Mutating a nanobody against a bacilliredoxin

The target was bacilliredoxin CHU_0972 from Cytophaga hutchinsonii: MYPEQLVAPMKAELANAGFTELTTPEAVEAFMKKPGTSMIVINSVCGCAAGTARPGVRKSLEHSKLPAHLGTVFAGVDKEAVNKAREYTLPYPPSSPAIAVFKDGNLVHFVERHHIEGRSADMIATHLKMVYDEL

The starting binder was a nanobody: ELQLVESGGGLVQAGGSLTVSCAASGFTISIVPMGWSRQAPGKERELVAMIGLLGSTKYADTVEGRFTISRDNAKNTLYLQMNSLKPEDTAMYYCVAADFGKPGYKLSDYDYWGQGTQVTVSG

Predicted complex (target, then binder):
């Protein structure tokens, strides 16, 4: 279990950008029932989440077209919420950080840790803006 | 390891149809822009069709209305359906994939190429 003081600013980075923090499986289920387009960021304490995934996601929100609903779960902290979110990304194996994009509750795009690791935040942002344009 | 293996090329009469396939391994085909490039004898390579991250498609003017790109994510396979074939469509056809983070708007964005499958259209 990570200390709250370590995790809180990492959660806040996405929450302050407009993501709903999904801390329970019931919150995830309610989020996934929303009609239209959604994105869930699987957040984590790891360096590629800090240096690449979170800043890349935040930069992507400068785009003119966005998913209608933005949510986030935190791997290694909100374990039951993360497990519920991962039911919606099957058959992909568990990955964190990760970015899942949905249309009406169906997965249409999934970015895994190995796509994020070793890349720049700008590359992630460019990729996500391309996804948003096709939503 | 990322691999792209084309199949389905061959000889076909003008006005005929042919489907070429690309089996991808080592990655999920929806994670990067993908497409079909061709090179006719004595010509530069050209991107004839592309499919985006969520399945949107774009075509070169010379094939629009005759060619259809599609993918089957369950089989991790990309297709090009070619209808109303002309002798000018004779070329080596390559399955292509962009690297992650590349937008895929131009041919130079496509870093991964298969070995190609020959399509020959007789008049």

The site combined a target strand, V108 to V111, with a helical stretch from M123 to E134, flanked by H115 and R119. The binder approached it with its three loops, CDR1, CDR2 and CDR3. Numbering is sequential along each chain, not an antibody scheme. All structures and binding effects here came from computation rather than measurement.

The first design combined I31→T in CDR1 with S56→N in CDR2, and predicted affinity decreased relative to the parent, the best design so far. The smaller threonine kept target H115 but lost V111, while binder G55 lost its backbone hydrogen bond to target E134. Either change could have been responsible.

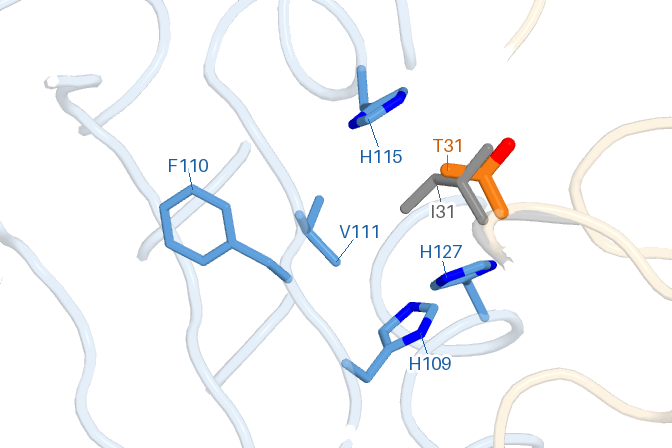
I31→T near target V111 and H115, with the old side chain gray, the new one orange and target residues blue. In every panel, a dashed line is a polar contact in that particular model; only those that persist from model to model count as bonds in the text.

T28→S in CDR1 gave a slight predicted gain and was kept. Threonine had only grazed target Y92, and serine made no lasting contact, so the contacts did not explain the gain.

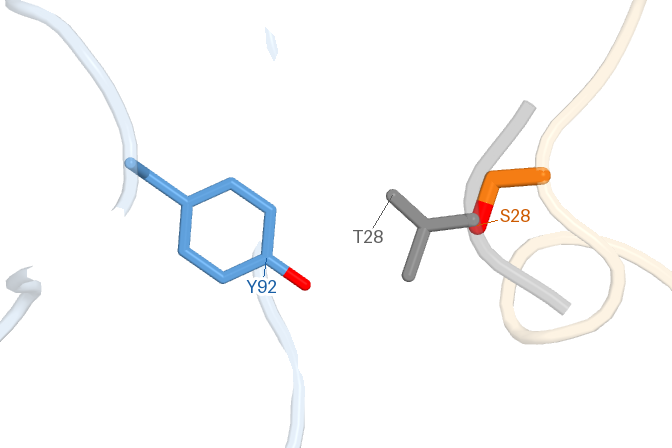
T28→S, with target Y92.

L54→Y with S56→H was computed to be strongly unfavorable. In the parent, binder L54 nestled among target V108, H109, V131, E134 and L135, and S56 hydrogen-bonded to E134. Two rings may have crowded this region, but the mutant could not be reliably placed.

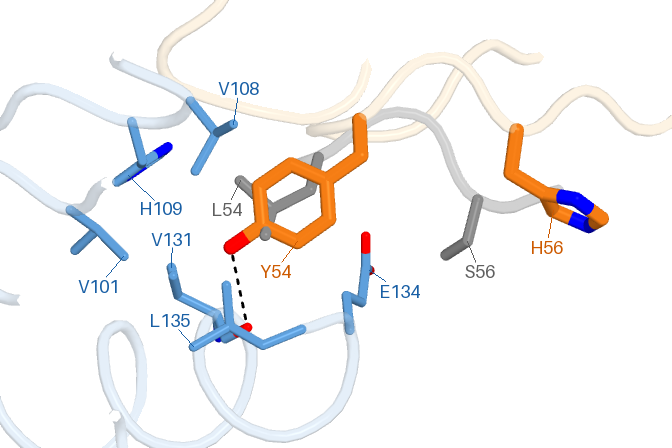
L54→Y and S56→H, with target V108, V131 and E134.

Pairing S56→N with F100→Q in CDR3 lowered predicted affinity. Phenylalanine had lain against target H115, R119, M123, I124 and H127, whereas glutamine offered only a hydrogen bond to R119, probably a poor trade. Binder G55 also lost its bond to target E134, as in the earlier design with N56.

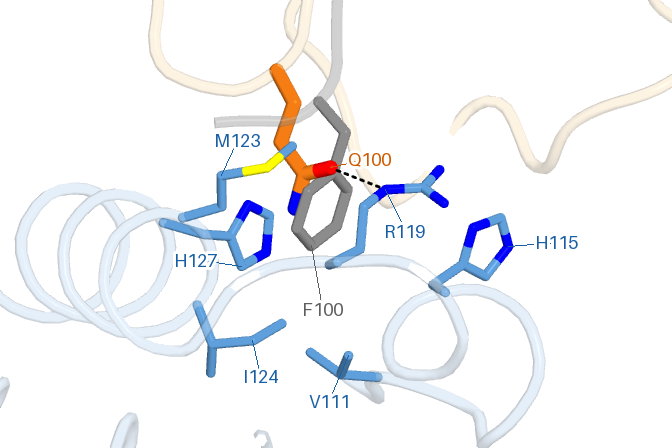
F100→Q, with target R119, M123, I124 and H127.

I31→K with L54→K brought a large predicted loss. No dependable bound structure emerged. Pushing a charge into leucine's mostly nonpolar niche was a plausible cost, though replacing the isoleucine against target H115 and H127 may also have mattered.

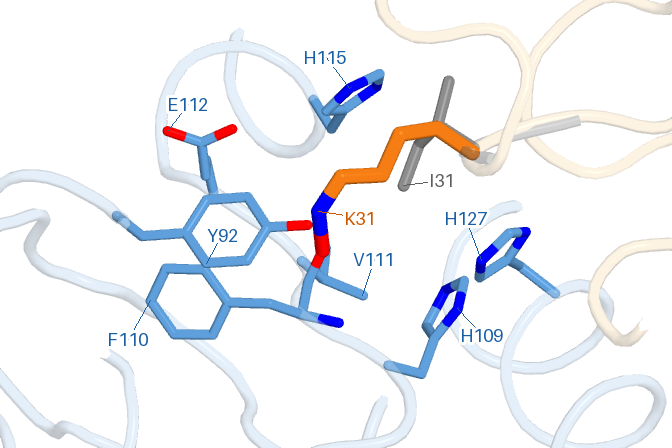
I31→K, with target V111, H115 and H127.

I31→Q with L53→N in CDR2 came out far behind in the prediction. Glutamine found hydrogen bonds to target E112 and the F110 backbone, but asparagine gave up leucine's packing against target H127 and M130, and binder P33 also left M130. The new polar contacts apparently could not make up for uncovering the helix.

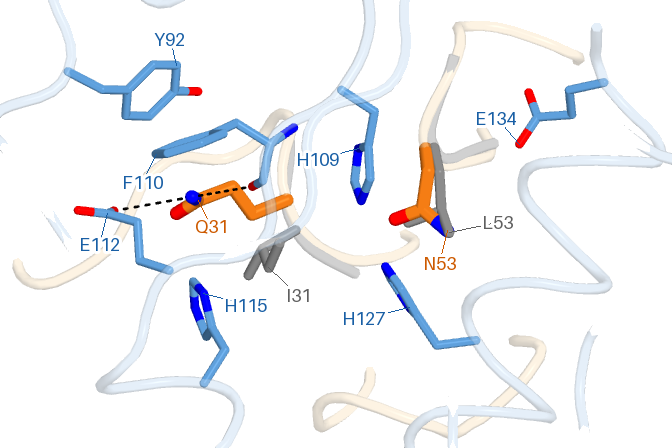
L53→N and I31→Q, with target F110, E112, H127 and E134.

I31→Q with S56→K left predicted affinity about level, and the parent stayed. Glutamine again bonded to the target F110 backbone. Lysine exchanged serine's side-chain bond to target E134 for one to the D133 backbone, near the target's like-charged K65. That Q31 was tolerated here suggested L53→N had been the main problem in the previous design.

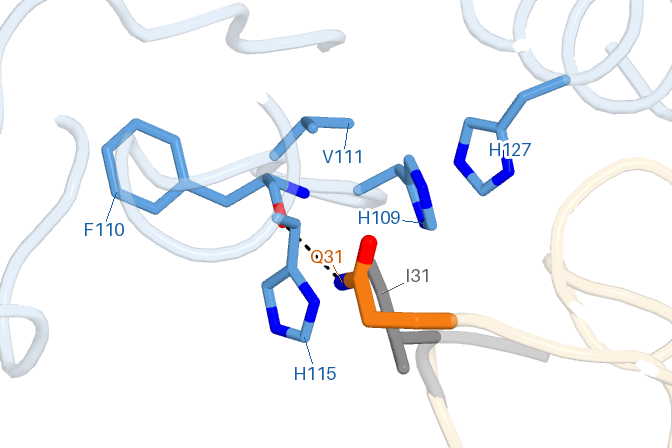
I31→Q, with target F110, H115 and H127.

L54→Q with S56→R was predicted to be very damaging. Glutamine bonded to the target V131 backbone but lost leucine's packing with H109, V131 and L135, and arginine dropped serine's hydrogen bonds to target E134. Even an uncharged polar residue seemed a poor substitute for L54, although its effect was not isolated.

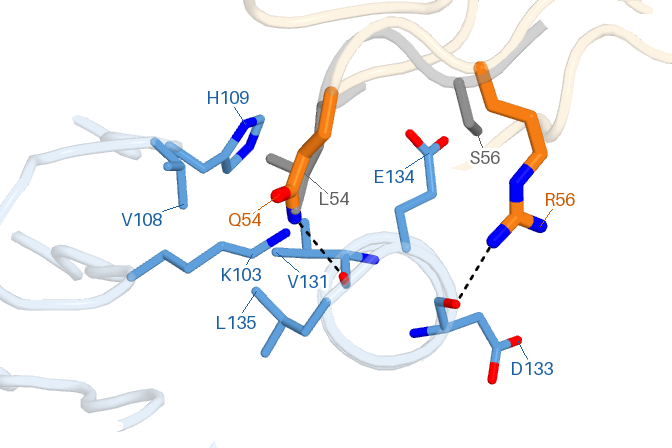
L54→Q and S56→R, with target V108, V131, D133 and E134.

G52→R in CDR2 with P103→R in CDR3 increased predicted affinity, making this design the parent. Binder R52 rested against target E134, which glycine had scarcely reached. Binder R103 preserved proline's contact with target M130 and added a salt bridge to D133. Long, positively charged side chains plausibly suited this acidic end of the helix, even though binder G55 and S56 lost their backbone bonds to it.

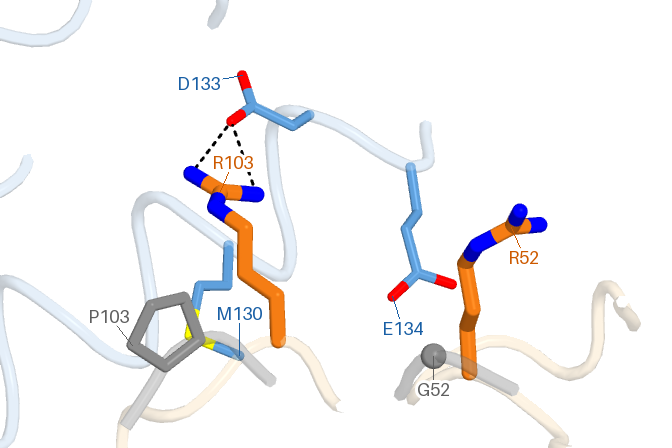
G52→R and P103→R, with target M130, D133 and E134.

I31→M and P33→V, both in CDR1, came out slightly ahead in the prediction and were carried forward. Methionine touched target V111, H115 and H127, just as isoleucine had in the parent, and valine merely brushed M130. Binder G55 and S56 regained hydrogen bonds to target E134, so the benefit may have been indirect.

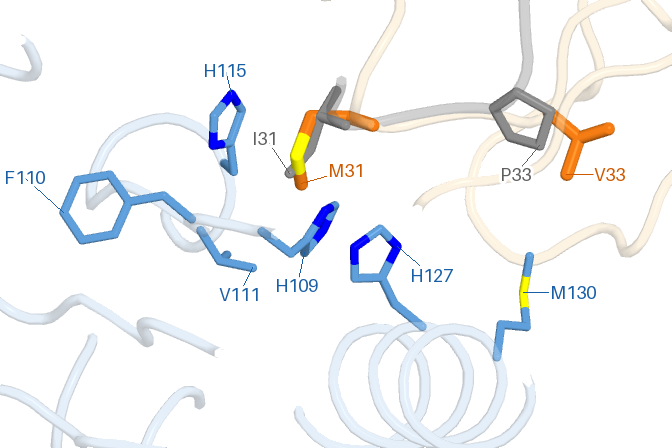
I31→M and P33→V, with target V111, H115, H127 and M130.

R52→S with S56→T made little predicted difference and was not adopted. Serine replaced arginine's packing against target E134 with a hydrogen bond, while threonine lost the bonds S56 had made to that glutamate. One change may have offset the other.

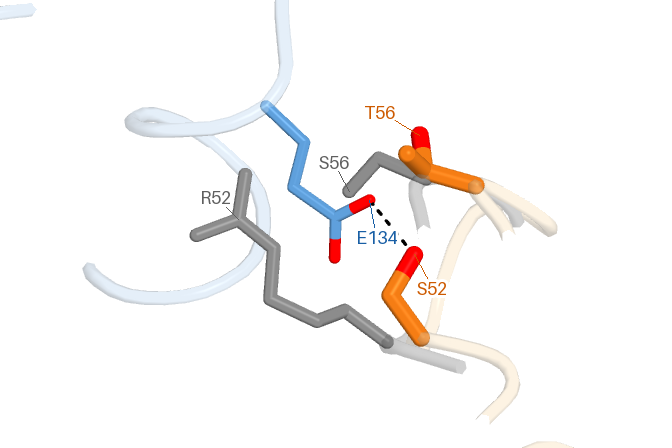
R52→S and S56→T, with target E134.

V33→D with R103→E was predicted to be tolerated, with no real gain, so the parent remained. Aspartate, like valine, hardly met target M130. Glutamate still lay against M130, but the salt bridge to target D133 gave way to neighboring negative charges. This argued against crediting that bridge alone for the earlier gain.

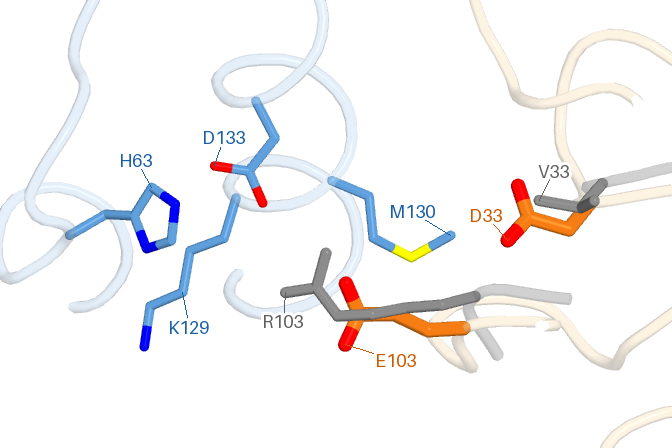
V33→D and R103→E, with target K129, M130 and D133.

With L54→Y and G55→N, predicted affinity fell. Both positions kept their backbone bonds to target E134, but tyrosine lost leucine's contacts with H109, V131 and L135. A broad, flat ring probably fitted between strand and helix less well than a compact, branched side chain.

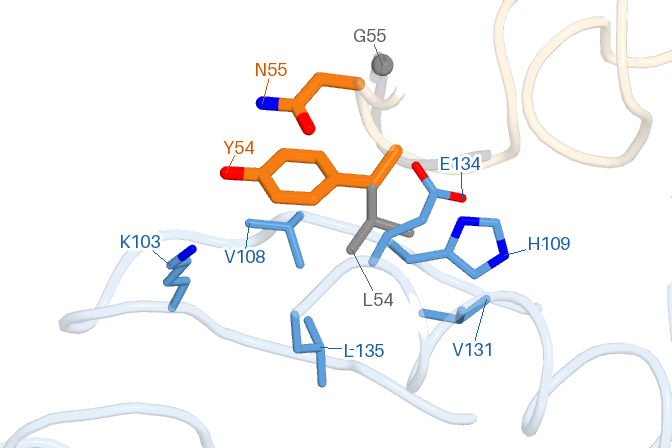
L54→Y and G55→N, with target V108, H109, V131 and E134.

L53→S with F100→Y produced a large predicted loss. Serine retained the backbone bond to target E134 but none of leucine's packing against H127, M130 and V131. Tyrosine kept most of phenylalanine's contacts, losing target I124. As with L53→N, removing the leucine looked like the greater cost, though the tyrosine could have contributed.

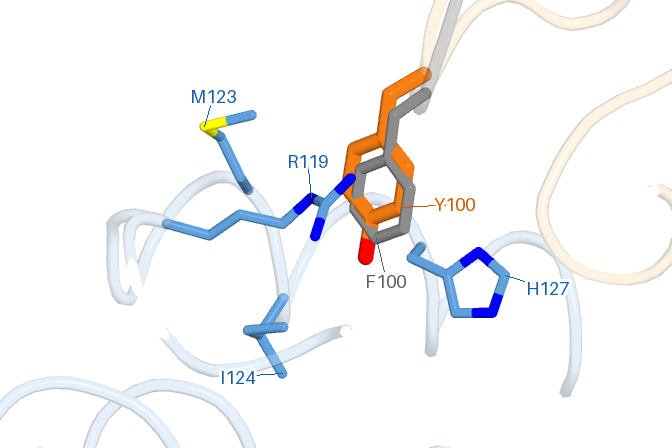
F100→Y, with target R119, M123, I124 and H127.

S56→K alone was computed to be unfavorable. Lysine kept the backbone bond to target E134 but lost serine's side-chain bond, and it sat near target K65, where repulsion was possible. The same mutation had been tolerated alongside I31→Q in an earlier parent, so its cost seemed to depend on its surroundings.

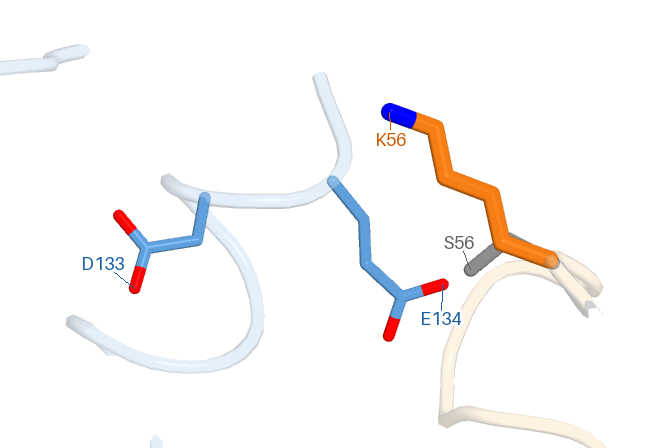
S56→K, with target D133 and E134.

The best design carried T28→S, I31→M, P33→V, G52→R and P103→R. It came out far ahead of the start in the prediction, with a confidently modelled interface.

Its sequence was: ELQLVESGGGLVQAGGSLTVSCAASGFSISMVVMGWSRQAPGKERELVAMIRLLGSTKYADTVEGRFTISRDNAKNTLYLQMNSLKPEDTAMYYCVAADFGKRGYKLSDYDYWGQGTQVTVSG

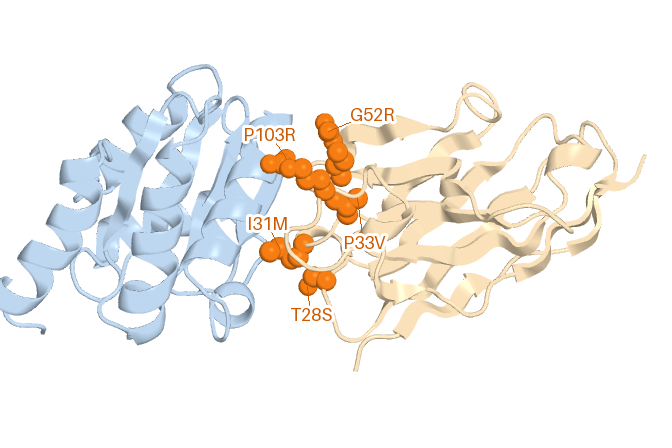
The final complex, with the target pale blue, the binder pale orange and side chains that differ from the start as orange spheres.

Against this target, the predictions favored a binder with a nonpolar core: L53 against target H127, M130 and V131, L54 between the strand and the helix end, and an aromatic F100 against target R119, M123, I124 and H127. Binder position 31 suited methionine or isoleucine, with glutamine tolerated in one pairing. Beside that core, they favored the backbone of binder residues 53 to 56 bonding to target E134, helped by a small serine at 56. Arginines at binder 52 and 103 were favorable together, though neither appeared indispensable.

The main thing to avoid was trading core packing for polar groups. Every design that replaced binder L53, L54 or F100 lost predicted affinity, even when new hydrogen bonds formed, although each also carried a second mutation.